The target was a four-helix bundle copper-binding protein from Planctomycetota.

Target sequence: MKMIKEMIESHPATSSFDTSELAECIMNCFSCAQICNTCADACLSEDNVKDMIQCIRFNHDCADICSATGKMMSRLSSPSDEMLRDQIKACITACEICGNECSSHSKMKHCAVCAQSCNECKKACEKILSSVTAGVR

Starting binder sequence: SSDEEEEAVREFLRSLFAHKMDDLRDNIDAGLSEESVRALKDRQVKILRRVVSQLPDEENEEIGDAGFDAMDRVVDEAFS

Folding the sequences together gives this model.
């Protein structure tokens, strides 16, 4: 988190988002992508893969979307605030769907951890959208 | 319906192999050595063989065989 803030603050381009909220969201996106990939991998190692099919697919999709979102947020010179906002909304949806699926398998610790990670990422993304500086977004 | 369930499993397998091939491509693009990428592929193949064995059906086995061949090709084309 500290180094992400330092990169944002030292970047020549100016972001329309709050620095602390942007840094938090970037961190949560990449962390959630990694956790979703780990959770899908763990699900593949469970004894009954048939019960885990939807969880695995949602984890892979959520990991992809979160990774893309983190990358787009990191490009402070991005020309389209509209494209970024729509991607953040898609990330919120993906984290909600994946988080709900992982929560239904919460007897497995890796699914419970993943559900928590998805919820934290969703909240960080919601916060950055709602923290609009008037007229800048 | 059992037809919808069978197709859902086939789609899952196709998606799973595609995802694992993307993982291999990502590691190749990241500059990992041929030895590291082949070690990763071998570990992924071991996991995927176990997954396919849990889904015993002739068509699922055909999807698996094609997927394993494709994984070999991704690595071979990158390093040959």

Every structure and binding outcome described here was predicted by computation, and none was measured.

## Design 1: L55Y

Here is what L55Y did to the starting binder: it lowered the predicted affinity. L55, in the loop after the binder's second helix, had rested against target K50, whose long hydrocarbon stem can suit a nonpolar neighbor. With tyrosine the binder could not be placed reliably, so no new contacts were available to explain the loss.

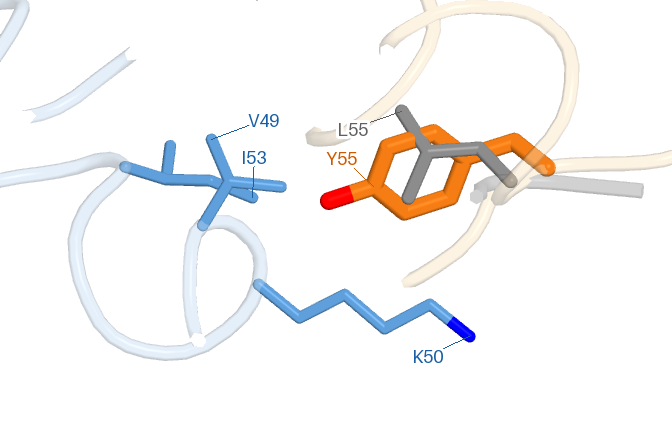
L55Y near target V49, K50 and I53, with the old side chain in gray, the new one in orange and target residues in blue. Throughout, dashed lines are the polar contacts of just the one model drawn; only those that persist from model to model count as bonds in the text.

## Design 2: I47M

The bottom line on I47M was improved predicted binding. In the binder's second helix, I47 had only grazed target D41 and L44, whereas methionine packed against L44. Its longer, unbranched side chain probably reached that hydrophobic surface more easily. This design became the running best.

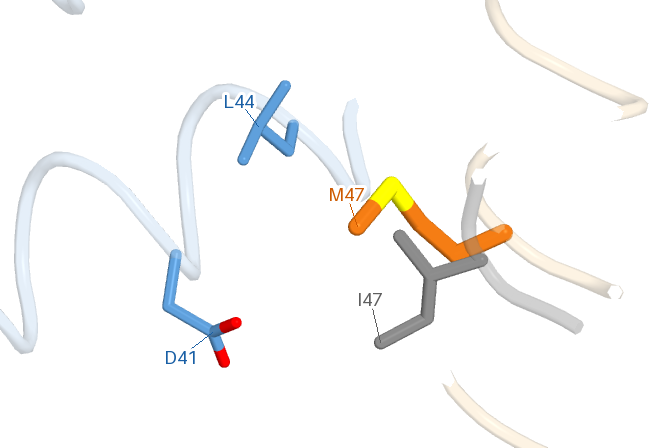
I47M beside target D41 and L44.

## Design 3: L16F

When L16F was modeled, the complex was greatly destabilized. L16, in the binder's first helix, had also leaned on target L44, but the phenylalanine variant found no dependable binding position. The edit preserved hydrophobic character, which suggests that the ring was too bulky or rigid for the space.

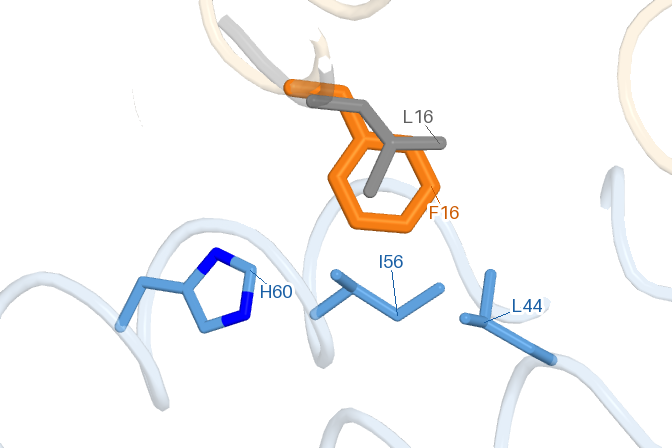
L16F with target L44, I56 and H60.

## Design 4: R50L

With R50L, the predicted affinity fell. From the second helix, binder R50 had hydrogen-bonded to the backbone of target L44, S45 and E46, where a helix gives way to a loop, and had formed a salt bridge with target D47. Leucine, with neither a charge nor side-chain hydrogen-bond donors, kept no stable contact.

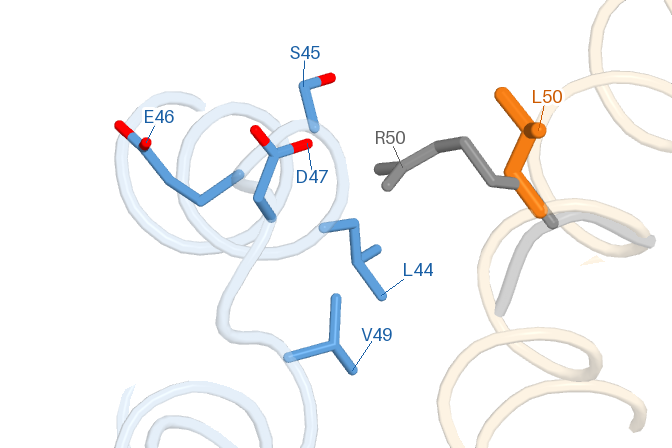
R50L near target L44, S45, E46 and D47.

## Design 5: E11Q, R50P and L55G

The affinity prediction for E11Q, R50P and L55G together was a steep decline from the running best. No reliable complex emerged. Binder E11, in the first helix, had only brushed target R57. Proline removed the polar contacts of binder R50 and may have distorted its helix, while glycine left no side chain to meet target K50. The separate costs could not be distinguished.

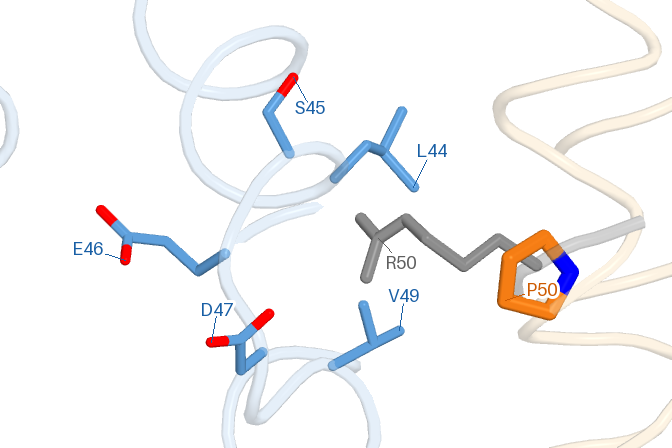
R50P laid onto the earlier design's pose, near target L44, S45, E46 and D47.

## Design 6: S15D, Q54M and L55F

Together, S15D, Q54M and L55F raised the predicted affinity. In the first helix, binder S15 had scarcely reached target R57, whereas aspartate packed against it and formed a salt bridge. In the second helix, binder M54 retained glutamine's packing on target V49, gave up the hydrogen bond to that residue's backbone, and bonded through its own backbone to target K50. Binder F55 lay against K50, as leucine had.

These gains apparently outweighed the loss of packing by binder F12 and V51 on target V49 and of binder R50's bond to target S45. No single edit could be credited, and all three joined I47M in the running best.

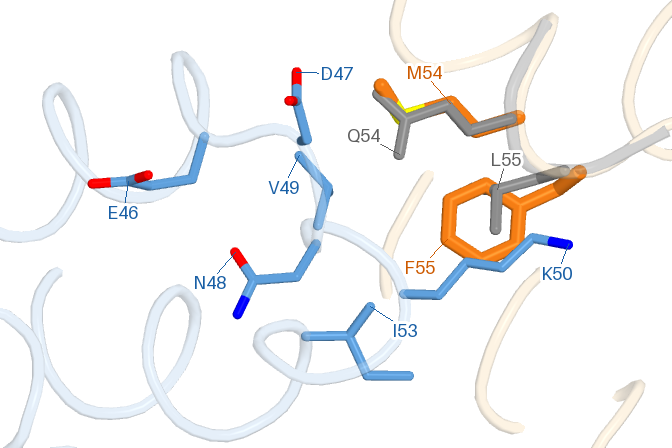
Q54M and L55F beside target V49, K50 and I53.

## Design 7: F55D

The bottom line on F55D was poorer predicted binding. Aspartate still touched target K50 and even added a salt bridge, but binder M54 lost its backbone hydrogen bond to that lysine. An exposed ion pair competes with water, and this one probably could not repay the loss of that bond and the ring's broad nonpolar surface.

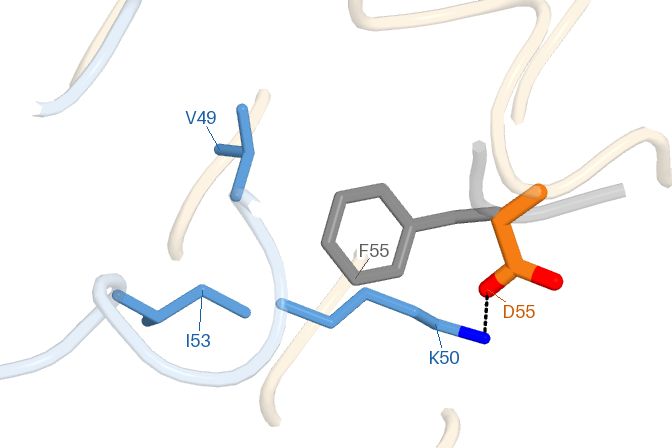
F55D with target V49, K50 and I53.

## Design 8: F55T

When F55T was modeled, the complex was destabilized. Threonine maintained contact with target K50, and binder M54 gained packing against target D47. The contacts alone did not explain the decline, although a small polar side chain plausibly covered less of the lysine's stem than phenylalanine had.

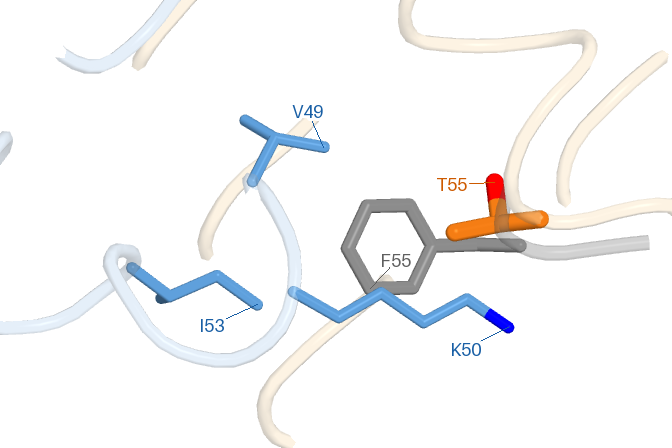
F55T near target V49, K50 and I53.

## Design 9: R50K

With R50K, the predicted affinity dropped. Binder R50 had been bonding to the backbone of target L44 and E46 and pairing with target D47, while lysine only skimmed target S45 and D47. Positive charge alone seemed insufficient. Arginine's flat guanidinium group can donate hydrogen bonds across a wider span, which probably let it engage several acceptors at once.

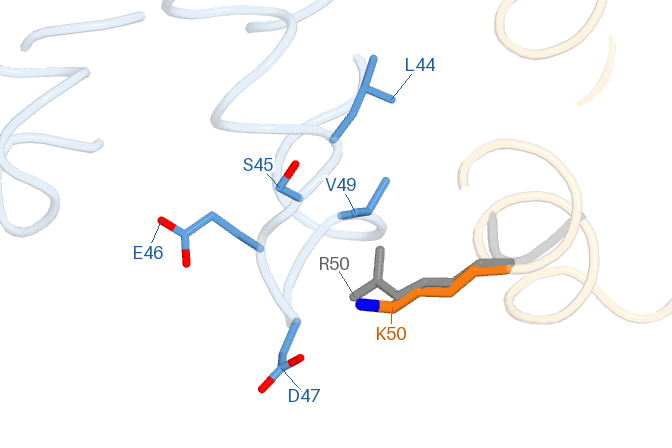
R50K beside target L44, S45, E46 and D47.

## Design 10: F12L, D15E and M47L

For F12L, D15E and M47L combined, the affinity prediction was a decline from the running best. In the first helix, binder F12 had spanned target I53, I56 and R57, but leucine reached only the isoleucines. Binder E15 kept the packing and salt bridge with R57 and added a hydrogen bond to target H60, while binder L47 still met target L44.

Elsewhere, binder K20 paired with target D41 and binder F55 reached target V49, but binder M54 lost its bond to target K50. The added contacts apparently did not make up for the losses.

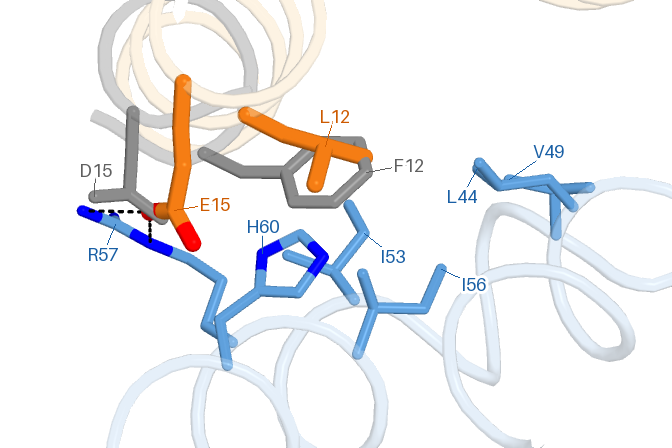
F12L and D15E with target I53, I56, R57 and H60.

## Design 11: F12L

On its own, F12L sharply lowered the predicted affinity. Yet leucine touched the same target residues as phenylalanine: I53, I56 and R57. Binder D15 gained a bond to target H60, and the changes at binder K20, M54 and F55 matched those of the previous design.

The contacts did not account for so large a loss, though the aromatic ring may have filled this patch more completely. The milder decline in Design 10 suggested that D15E, M47L or both had partly compensated.

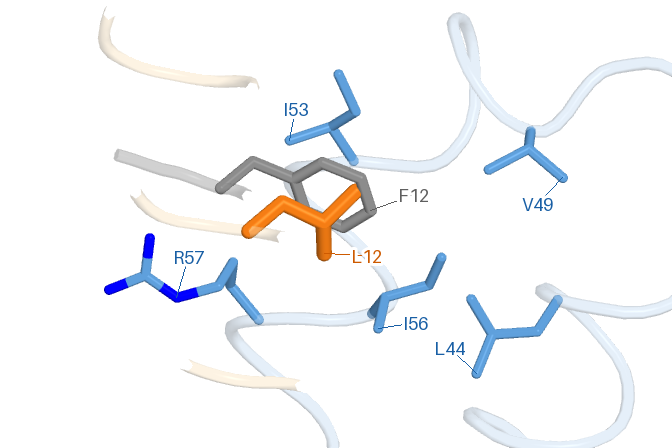
F12L beside target I53, I56 and R57.

## Design 12: V9D, F12L and R50A

The bottom line on V9D, F12L and R50A was much poorer predicted binding. The binder had no trustworthy placement. Binder V9, in the first helix, had lightly touched target I53, so aspartate brought a charge near a hydrophobic surface. Alanine could not reproduce the hydrogen bonds or salt bridge of binder R50. Since F12L alone had been very costly, the contribution of the other edits remained unclear.

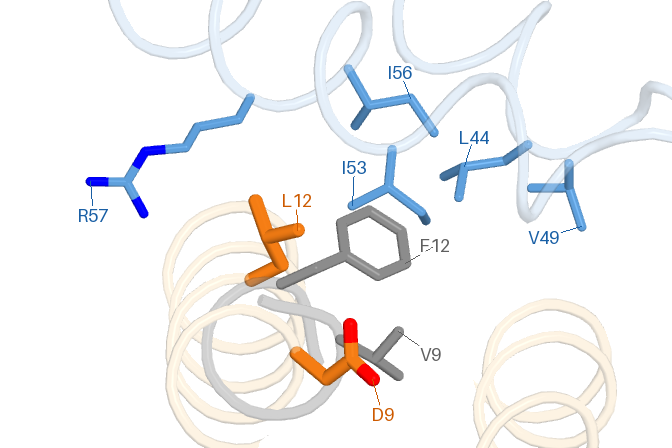
F12L and V9D near target I53, I56 and R57.

## Design 13: F12D and K20F

When F12D and K20F were modeled together, the complex was strongly destabilized. No convincing arrangement remained. Aspartate replaced the ring that had covered target I53 and I56, where burying a charge would probably be costly despite nearby R57. Binder K20 had made only glancing contact with target D41 and L44 from the first helix, and phenylalanine removed its potential for an ion pair. Either edit could have contributed.

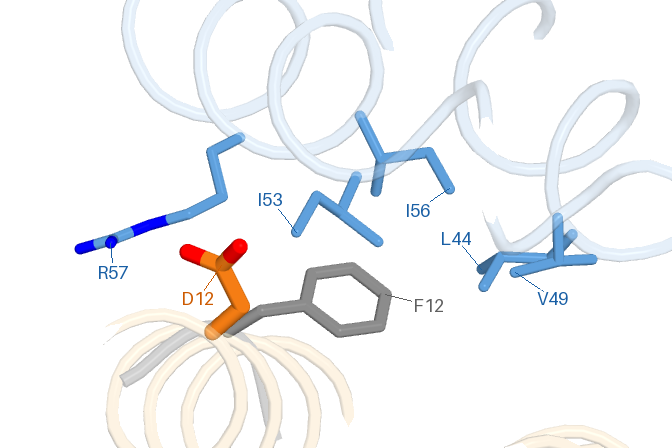
F12D laid onto the earlier design's pose, near target I53, I56 and R57.

## Design 14: F12Y, D15G and F55Y

With F12Y, D15G and F55Y, the predicted affinity fell steeply. The binder's position was again uncertain. The tyrosines added hydroxyl groups to rings that had packed on target I53, I56 and R57 and on target K50. Glycine removed the salt bridge to R57 and may have loosened the binder's first helix. The result did not single out a cause.

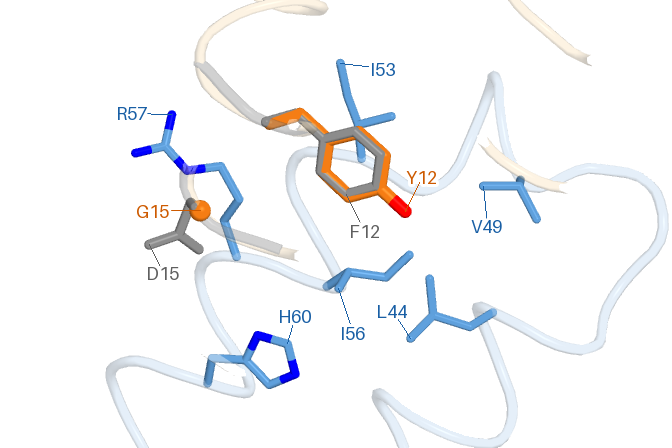
F12Y and D15G laid onto the earlier design's pose, near target I53, I56, R57 and H60.

## Design 15: A8Y and L16V

The affinity prediction for A8Y with L16V was a large improvement over the running best. Binder A8, in the first helix, had hardly reached target I53, whereas tyrosine packed against it. Valine preserved leucine's contact with target L44 using less bulk. Binder F12 regained target V49, and binder D15 bonded to target H60, although it also approached the like charge of target D61.

The new ring may have extended the hydrophobic contact while the smaller valine let the helix settle. Neither edit was tested alone, and both were carried into the running best.

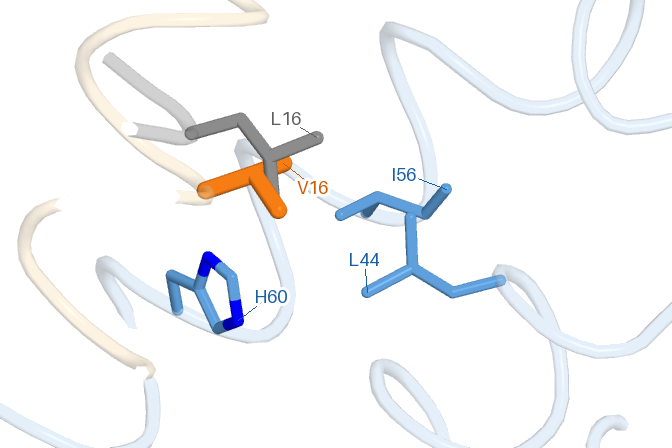
L16V with target L44, I56 and H60.

## Design 16: F12V and F55N

Together, F12V and F55N lowered the predicted affinity. At binder position 12, valine kept target I53 and R57 but lost V49 and I56. Binder F55 had by then covered target V49, K50 and I53, and asparagine retained only K50. Binder Y8 gained target Q54 and R57, but binder D15 lost its packing and salt bridge with R57, and binder V51 left target L44. Reduced hydrophobic coverage was a likely cause.

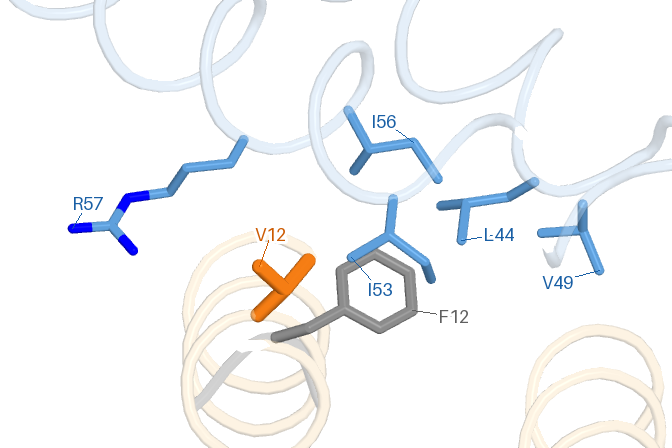
F12V near target V49, I53, I56 and R57.

## The overall best

Design 15 was the overall best, carrying A8Y, S15D, L16V, I47M, Q54M and L55F. It had a confidently modeled interface and was predicted to bind far better than the starting binder.

Final binder sequence: SSDEEEEYVREFLRDVFAHKMDDLRDNIDAGLSEESVRALKDRQVKMLRRVVSMFPDEENEEIGDAGFDAMDRVVDEAFS

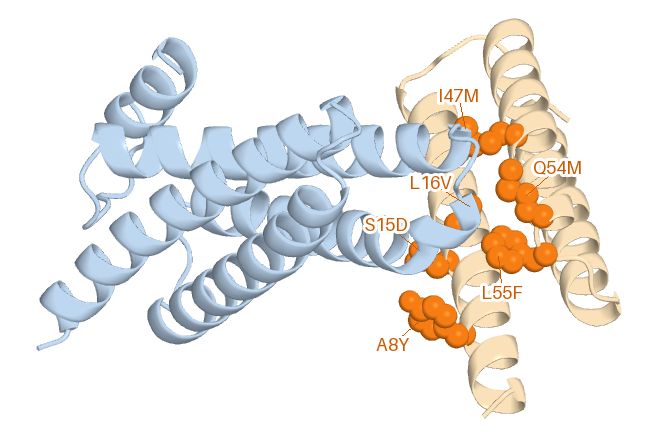
The whole final complex, with the target in pale blue, the binder in pale orange and the side chains that differ from the start as orange spheres.

## What the target wanted

The predictions favored broad hydrophobic coverage of target V49, I53 and I56 and the stem of K50. Phenylalanine at binder position 12 was central, and phenylalanine at 55 outperformed aspartate and threonine. Binder Y8 and M54 extended this coverage, though each arrived alongside other edits. Around target L44, the favored arrangement was methionine at binder position 47, valine at 51 and a compact aliphatic residue at 16.

Polar contacts bordered this patch. The predictions favored arginine at binder position 50, facing the backbone of target L44 and E46, and an acidic residue at 15, facing target R57 and H60. In the final model, binder H19 also packed on target H60 and hydrogen-bonded to target D64, while binder K20 paired with target D41.

The predictions argued against replacing binder F12 or R50, even conservatively, against a bulky ring at binder position 16, and against polar side chains at 55, even one that gained a salt bridge.